# An antibody Fv on a winged helix domain

## The covered surface

The binder covers a patch of helix, strand and connecting loop on a winged helix DNA-binding domain-containing protein from Candidatus Thorarchaeota. The binder is an antibody Fv, and its heavy and light chains are each numbered sequentially, without an antibody numbering scheme. All structures here are computed, and every effect is a model's estimate of interface quality, not a measurement.

Target sequence: MGLDGDLLSALVGLMEEDRETMVPTRLSILVYLYFTQNATFPVLQKKLGLTSGNLSSHLRKLEELGLIRISKRFVDLKPTTFAVLTKEGAERVRNQMVRMRELVSMVVNKEPKSEE

Starting binder: VH: EVQLVESGGGLVKPGGSLKLSCAASGFTFSSYWMSWVRQTPEKRLELVAHIFSSGSLTYYPDTVKGRFTISRDNAKNTLYLQMSSLKSEDTAMYYCTRDGSKKNEFAYWGQGTTLTVSS VL: DIVMTQSHKFMSTSVGDRVSITCKASQDVNNYLAWYQQRPGQSPKLLIYSASNRHTGVPDRFTGSGSGTDFTFTISSVQAEDLAVYYCQQGLGLNDTFGGGTKLEIK

Here is the predicted structure of the unmutated complex.
């Protein structure tokens, strides 16, 4: 079996561009925010089934990468933390999903060869 | 030199449609997010839409979502705004802008084109 | 939506004076805040980005400060050509919003 240039490029892209966002929790956070633009910490915790420590750690990493921003606001007189998707984050999620679709297509649509 | 030149504004009745264009030059158009920002008669500035450099991703505020479509032709260095179901509150000067994706600032603006929605 | 409030719609000053224009965000926008100048009959022009950084070619008399929710734009020595409306704009996420503008009048 030989790897073609398109498959190798997709694999390299995942290793180089998507390494930090291939973590399942971070991918889930980003995809959720792709459709919602922002969410509160409690909403993310509830919707994704995360402990607060786990969620906090992943949000910190996503903020460090510039893919989200943390914003605080009072809701019903309580300080509430929002995770907000950035333009860079939206672009990164879209590009990552395109790469994943290509990789899935290459594997699912190709079988190990059998000579005729 | 970065240049953005809007065109296509005019007078339209409520419920009507109009398409705006923006000719871009002086930069690699296909490398940048582009946006439309409008200025109302009360001089308020409002985001209308963003479009990703390839054209595959867009964003709209709720006020125009479903009625307006931003698009681009990277081969012609042209940005578009298709507006439908127009309302009197859409009356404004419409500016084409080059969007700063990391810093979220609008560093370059065209001269604008005016849309008036009136009976 | 993040509401950006400029509490003064008009401010009057004289050439050579120091003037400050304020902007308040309805939630923390960190330093993702820009200031624009719009002179009569012209398009908006970016002056300050990231709360405090001058855009290329912007004179040193224009400065920005603040972070979070409270921001200030300052002209250290007003010139006659500074007659304009000044807008703040937050860029925290995808839904950029602008303040209502402060018109600087020079007497």
């Amino acid at each position: 079996m030989g790897l073609d240039g398109d498959l190798l490029s997709a694999l390299v892209g995942l290793m180089e561009e998507d390494r930090e966002t291939m973590v399942p929790t971070r991918l889930s956070i980003l995809v959720y925010l792709y459709f919602t633009q922002n969410a509160t910490f409690p909403v993310l915790q509830k919707k994704l089934g995360l402990t607060s420590g786990n969620l906090s750690s992943h949000l910190r990493k996503l903020e460090e990468l510039g893919l989200i921003r943390i914003s605080k606001r009072f809701v019903d007189l309580k300080p509430t933390t929002f995770a907000v998707l950035t333009k860079e984050g939206a672009e990164r999620v879209r590009n990552q999903m395109v790469r994943m679709r290509e990789l899935v297509s290459m594997v699912v649509n190709k079988e190990p060869k059998s000579e005729e | 030199e970065v240049q953005l030149v809007e065109s296509g504004g005019g007078l339209v009745k409520p419920g009507g449609s109009l398409k705006l264009s923006c000719a871009a030059s002086g930069f690699t158009f296909s490398s940048y997010w582009m946006s439309w920002v409008r200025q109302t008669p009360e001089k308020r500035l409002e985001l209308v839409a963003h479009i990703f450099s390839s054209g595959s991703l867009t964003y709209y505020p709720d006020t125009v979502k479903g009625r307006f479509t931003i698009s681009r032709d990277n081969a012609k260095n042209t940005l578009y705004l298709q507006m439908s179901s127009l309302k009197s509150e859409d009356t404004a000067m419409y500016y084409c802008t080059r969007d700063g994706s990391k810093k979220n600032e609008f560093a370059y603006w065209g001269q604008g084109t005016t849309l008036t929605v009136s009976s | 939506d993040i509401v950006m409030t400029q509490s003064h719609k008009f401010m009057s000053t004289s050439v050579g004076d120091r003037v400050s224009i304020t902007c308040k965000a309805s939630q923390d926008v960190n330093n993702y805040l820009a200031w624009y100048q719009q002179r009569p009959g012209q398009s908006p022009k970016l002056l300050i980005y990231s709360a405090s950084n001058r855009h290329t070619g912007v004179p040193d008399r224009f400065t920005g400060s603040g972070s979070g929710t409270d921001f200030t734009f300052t002209i250290s020595s007003v010139q006659a050509e500074d007659l304009a409306v000044y807008y703040c704009q937050q860029g925290l996420g995808l839904n950029d919003t602008f303040g209502g503008g402060t018109k600087l009048e020079i007497k």

At the start, the heavy chain lies mostly against the target helix bearing Lys87, Ala90, Glu91 and Arg94. The light chain follows the strand from Arg69 to Arg73, and both chains reach Lys87. Each trial mutates the parent, meaning the best design so far.

## The heavy CDR3 loop

Trial 1 makes heavy Glu105→His, at a residue with no lasting target contact. With this mutation, predicted binding is about unchanged, and the parent stays. His105 makes no steady contact either. Nearby, the heavy Lys103 backbone gains a hydrogen bond to target Lys87, while heavy Asp99 and Asn104 lose hold of that lysine and heavy Tyr59 leaves target Gln37. These shifts apparently add up to little.

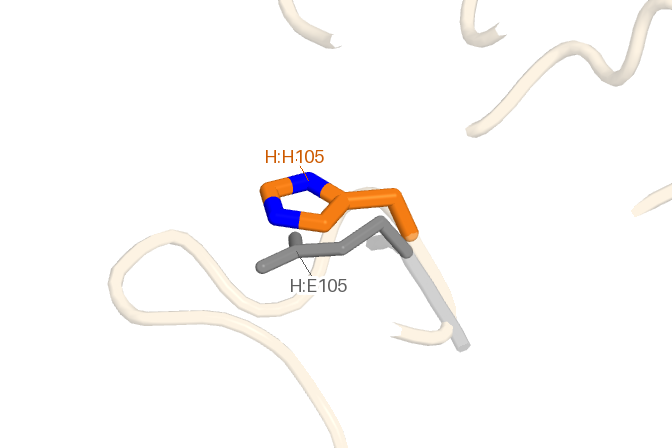
Heavy Glu105→His, with the old side chain in gray and the new in orange; target residues, blue in these close-ups, are too distant to appear here. The close-ups each come from a single predicted structure, whose polar contacts are dashed; some don't hold up in repeat predictions, and the text doesn't count them.

Trial 2 makes heavy Asp99→Leu, replacing a residue that forms a salt bridge with target Lys87. The computed effect on binding is favorable, and this becomes the parent. Leu99 rests against Lys87, as does heavy Lys103, which also hydrogen-bonds to it through the backbone. Heavy Phe52 reaches target Asn95, while the heavy Tyr59 and Asn104 contacts drop away.

A lysine is a hydrocarbon stem with a charged tip. Leucine plausibly suits the stem, and the salt bridge may be dispensable because light Asp96 already offers the tip a partner.

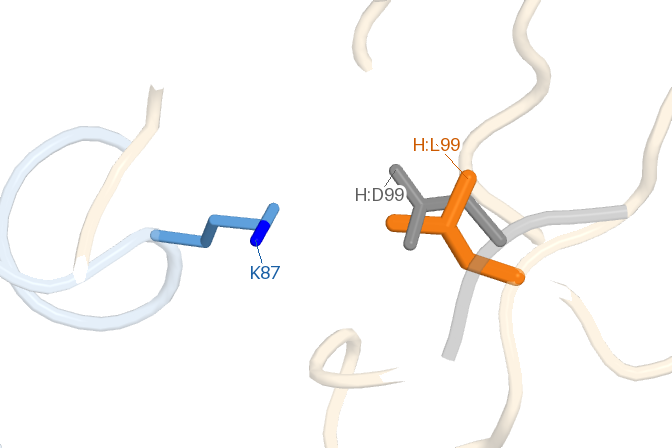
Heavy Asp99→Leu beside target Lys87.

## Side chains facing Lys87 and Arg69

Trial 3 makes heavy Trp33→Phe in CDR1, where the parent's indole lies against target Lys87. By the model's reckoning, the variant is a much weaker binder, and it is dropped. The model cannot place it confidently on the target, so there are no new contacts to read. Perhaps the smaller ring leaves a gap beside the lysine that nothing else in this parent fills.

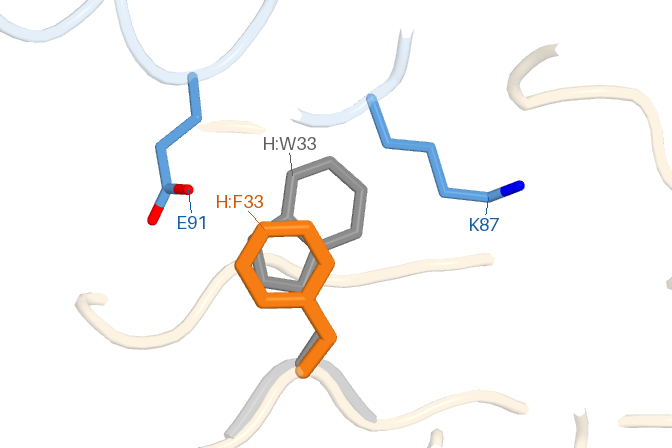
Heavy Trp33→Phe, overlaid on the parent's pose, with target Lys87 and Glu91.

Trial 4 combines heavy Trp33→Leu and heavy Leu99→His, both at residues touching target Lys87. Together they would probably compromise binding severely, so the parent stands. No reliable pose emerges. The pair shrinks one nonpolar neighbor of the lysine and makes another polar, and either change could be responsible.

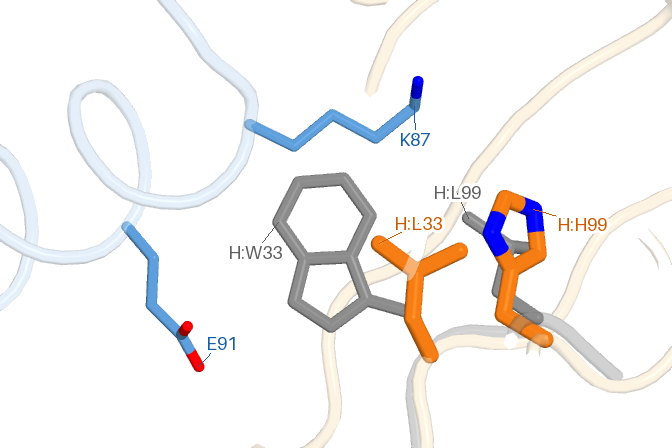
Heavy Trp33→Leu and Leu99→His, overlaid on the parent's pose, with target Lys87 and Glu91.

Trial 5 makes light Leu92→Trp in CDR3. The leucine nestles against target Arg69 and Val84, and its backbone hydrogen-bonds to Arg69. The predicted effect on binding is strongly unfavorable, and the mutation is discarded. The variant's position on the target is uncertain. A reasonable guess is that a rigid indole is too bulky for a space that accommodates leucine.

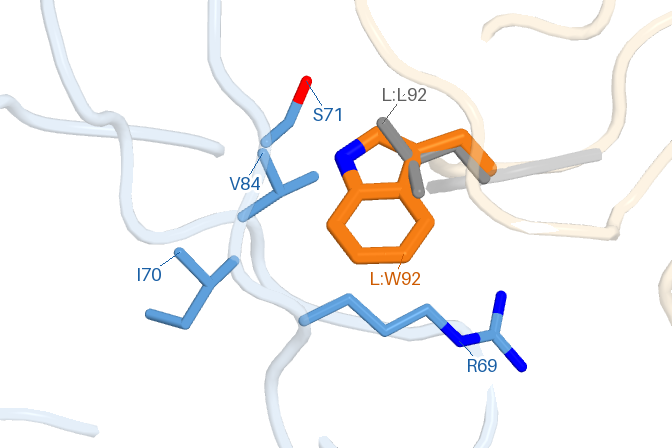
Light Leu92→Trp, overlaid on the parent's pose, with target Arg69, Ile70, Ser71 and Val84.

## Heavy CDR3 and light CDR1

Trial 6 pairs heavy Lys102→Ser with light Asn31→Lys. Neither original residue touches the target consistently. The model rates this variant a stronger binder, and both mutations pass into the new parent. The new residues make no steady contact either, although heavy Tyr59 returns to target Gln37. The contacts explain little here. Loop shape or charge distribution may be involved, and neither mutation can be credited alone.

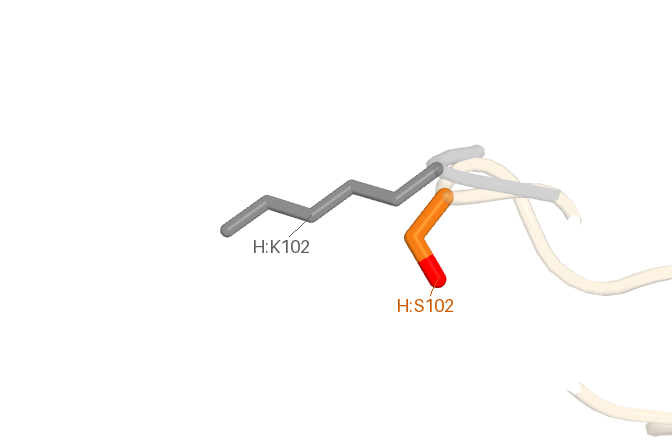
Heavy Lys102→Ser, with no target residue near enough to draw.

Trial 7 makes light Asp28→Pro. The aspartate touches target Lys72, and its backbone hydrogen-bonds to Ser71 and to the Lys72 backbone. Binding would probably be compromised, and the parent is kept.

Pro28 retains the Ser71 bond and leans on Lys72 and Arg73, but the backbone bond to Lys72 disappears. Elsewhere, heavy Lys103 loses a salt bridge to target Glu91. New contacts join heavy Trp33 to Glu91, heavy Phe52 to Ala90, and light Asn30 to the Ile70 backbone. Proline's ring may constrain the loop awkwardly, though these mixed changes do not settle the cause.

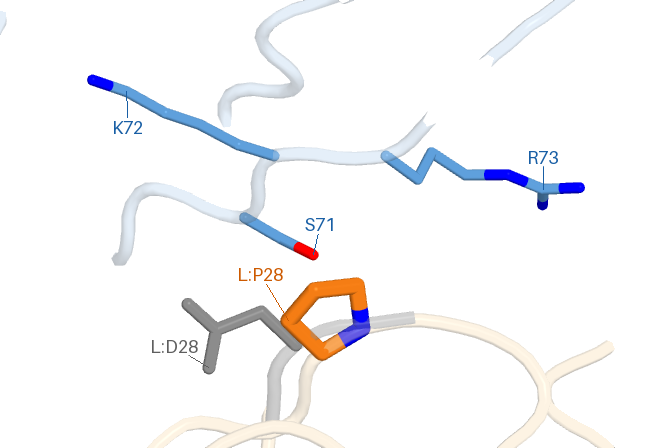
Light Asp28→Pro beside target Ser71, Lys72 and Arg73.

Trial 8 makes heavy Lys103→Val. In the parent, this lysine forms salt bridges with target Glu88 and Glu91, lies against Lys87 and bonds to it through the backbone. The computed verdict on binding is strongly unfavorable, so Lys103 stays. Valine preserves the contacts with Lys87 but cannot pair with the glutamates. That makes a fairly clean comparison, suggesting that this position needs a positive charge with enough reach to meet the helix's acidic side chains.

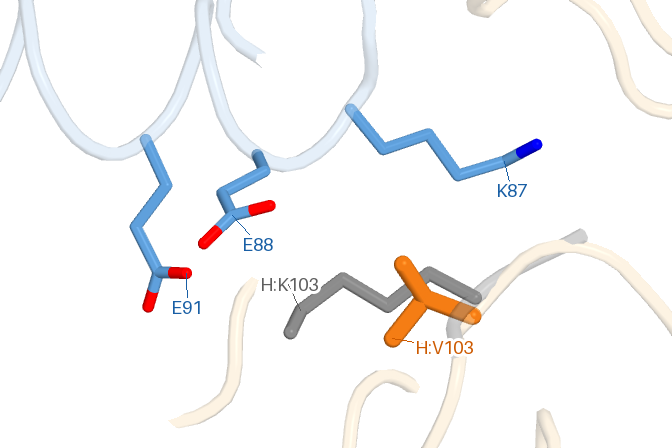
Heavy Lys103→Val beside target Lys87, Glu88 and Glu91.

## Heavy CDR1 and CDR2 at the helix

Trial 9 combines heavy Trp33→Ile and heavy Phe52→Trp. Trp33 touches target Lys87, while Phe52 rests on Glu91 and Asn95. By the model's estimate, the variant binds more strongly, and it becomes the parent.

Ile33 still touches Lys87. Trp52 lies across Lys87 and Glu91, no longer reaching Asn95, and hydrogen-bonds to the Lys87 backbone, which phenylalanine's ring cannot do. Heavy Leu57 gains contact with Glu91, while heavy Lys103 gives up its salt bridge there but keeps Glu88.

The earlier variants with smaller residues at position 33 both retained Phe52. Here the new indole may supply the cover that the old one provided, with isoleucine making room. That is an inference, since neither mutation is tested alone.

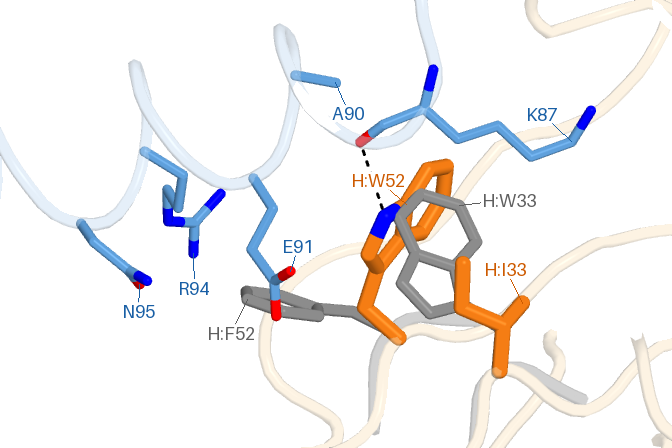
Heavy Phe52→Trp and Trp33→Ile with target Lys87, Ala90, Glu91, Arg94 and Asn95.

## Backbone contacts and the Lys87 pocket

Trial 10 makes light Asp28→Asn, where the parent's backbone bonds to target Ser71 and Lys72. Binding would probably be about the same, and the parent is retained. Asn28 keeps the Ser71 bond and loses the one to Lys72. Neither that bond nor the negative charge seems essential, so the same lost bond is unlikely to explain the proline result by itself.

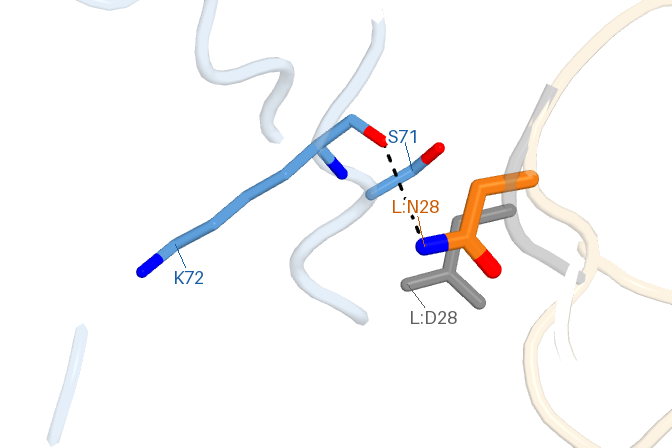
Light Asp28→Asn beside target Ser71 and Lys72.

Trial 11 joins heavy Leu99→Tyr to light Gly91→Arg. The leucine touches target Lys87, and the glycine backbone hydrogen-bonds to Arg69. The prediction for binding is strongly unfavorable, and both are set aside. The model finds no dependable arrangement for the complex. Each mutation adds bulk, and arginine also brings positive charge toward a basic surface, but their effects cannot be separated.

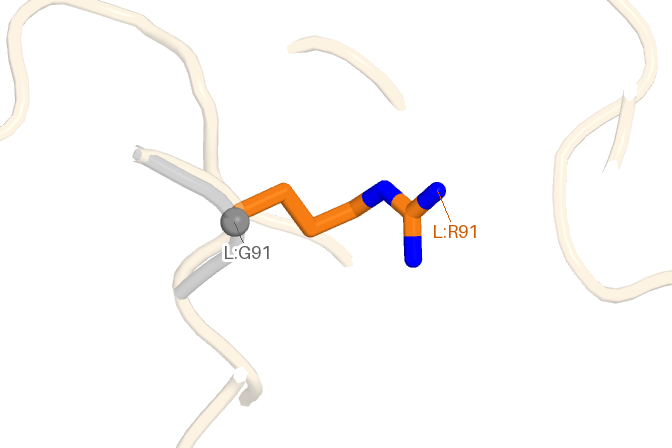
Light Gly91→Arg, overlaid on the parent's pose, with no target residue close enough to show.

Trial 12 combines light Asp28→Tyr and light Leu94→Tyr. Asp28 makes its backbone bonds to target Ser71 and Lys72, while Leu94 sits against Gln37, Lys87 and Ala90. The modelled variant is a far weaker binder and is not carried forward.

Tyr28 keeps only the Ser71 bond. Tyr94 retains leucine's partners and adds Leu85 and Thr86, while heavy Ser53 and Ser56 gain hydrogen bonds to Glu91 and Arg94, respectively. However, heavy Leu57 leaves Glu91, heavy Lys103 no longer lies against Lys87, and light Gln27 loses its bond to Ser71. Either ring might be nudging the binder out of position: touching more residues need not mean fitting better.

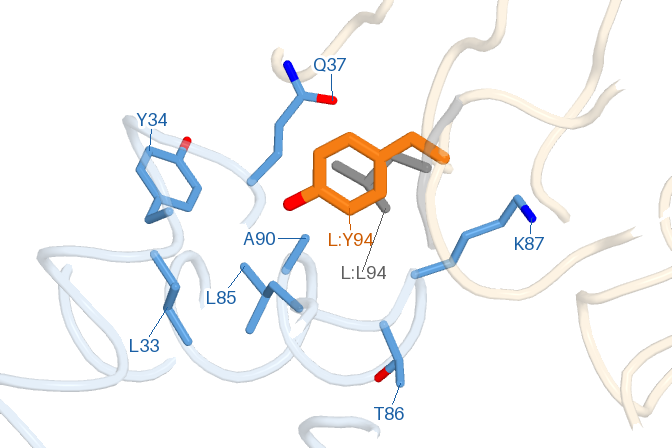
Light Leu94→Tyr among target Leu33, Tyr34, Gln37, Leu85, Thr86, Lys87 and Ala90.

Trial 13 makes heavy Ser56→Gln in CDR2, where the backbone hydrogen-bonds to target Arg94. Predicted binding is essentially untouched, and serine stays. Gln56 makes the same bond, presumably because a main-chain contact can survive a longer, neutral side chain.

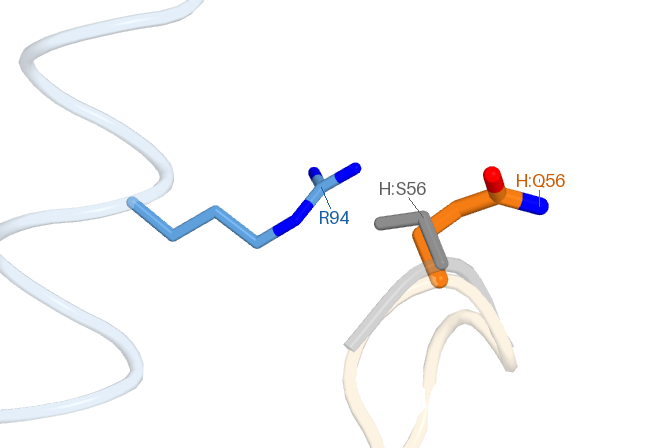
Heavy Ser56→Gln beside target Arg94.

Trial 14 pairs heavy Ser56→Asp with light Gly91→Pro. The original residues bond through their backbones to target Arg94 and Arg69, respectively. The computed effect on binding is strongly unfavorable, and the parent remains. No trustworthy pose is available to inspect. Proline is a natural suspect because it restricts the backbone far more than glycine does, but the aspartate is not tested alone and may contribute.

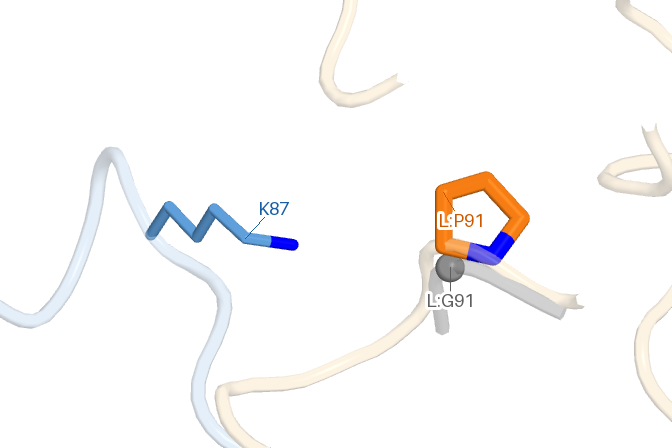
Light Gly91→Pro, overlaid on the parent's pose, with target Lys87.

Trial 15 makes heavy Leu99→Lys, again at the leucine touching target Lys87. The model expects a much weaker binder, so leucine is kept. The variant has no well-defined position on the target. Placing a positive charge beside Lys87 likely causes repulsion, along with the cost of shielding that charge from water.

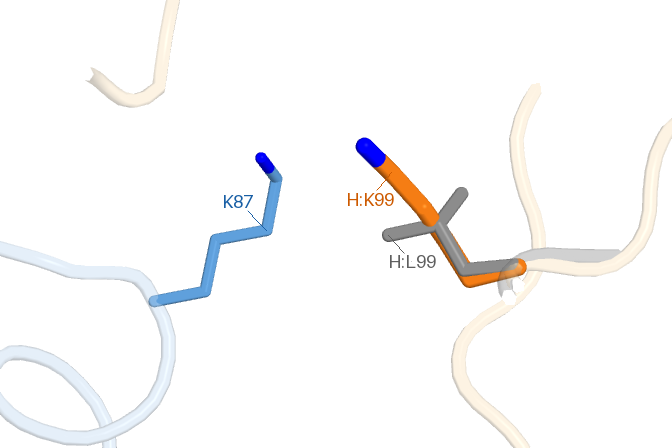
Heavy Leu99→Lys, overlaid on the parent's pose, beside target Lys87.

## What the target wants

The best design is the one from trial 9, carrying heavy Trp33→Ile, Phe52→Trp, Asp99→Leu and Lys102→Ser, plus light Asn31→Lys. It is predicted to bind far better than the start, with a confidently modelled interface.

Final binder: VH: EVQLVESGGGLVKPGGSLKLSCAASGFTFSSYIMSWVRQTPEKRLELVAHIWSSGSLTYYPDTVKGRFTISRDNAKNTLYLQMSSLKSEDTAMYYCTRLGSSKNEFAYWGQGTTLTVSS VL: DIVMTQSHKFMSTSVGDRVSITCKASQDVNKYLAWYQQRPGQSPKLLIYSASNRHTGVPDRFTGSGSGTDFTFTISSVQAEDLAVYYCQQGLGLNDTFGGGTKLEIK

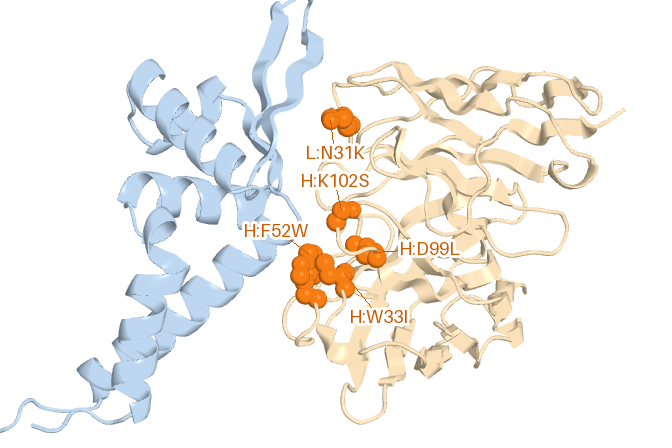
The final complex, with the target in pale blue, the binder in pale orange and side chains that differ from the start as orange spheres.

The predictions favor enclosing target Lys87. Heavy Ile33, His50, Trp52 and Leu99 and light Leu94 surround it, and light Asp96 answers its charge. Leucine is preferred over either aspartate or lysine at heavy 99, and isoleucine at heavy 33 is supported only together with Trp52. Beside this pocket, the model favors a long, positive side chain at heavy 103 to meet target Glu88.

Along the target strand, the predictions favor keeping light Gly91 and Leu92, whose backbones bond to Arg69, and aspartate or asparagine at light 28 by Ser71. Heavy 56 accepts serine or glutamine, and heavy 105 glutamate or histidine.

The modelled results argue against shrinking heavy 33 on its own, removing the charge at heavy 103, or placing tryptophan at light 92 or proline at light 28. They also caution against replacing light Gly91 or putting tyrosine at light 28, light 94 or heavy 99, though that evidence comes only from paired mutations.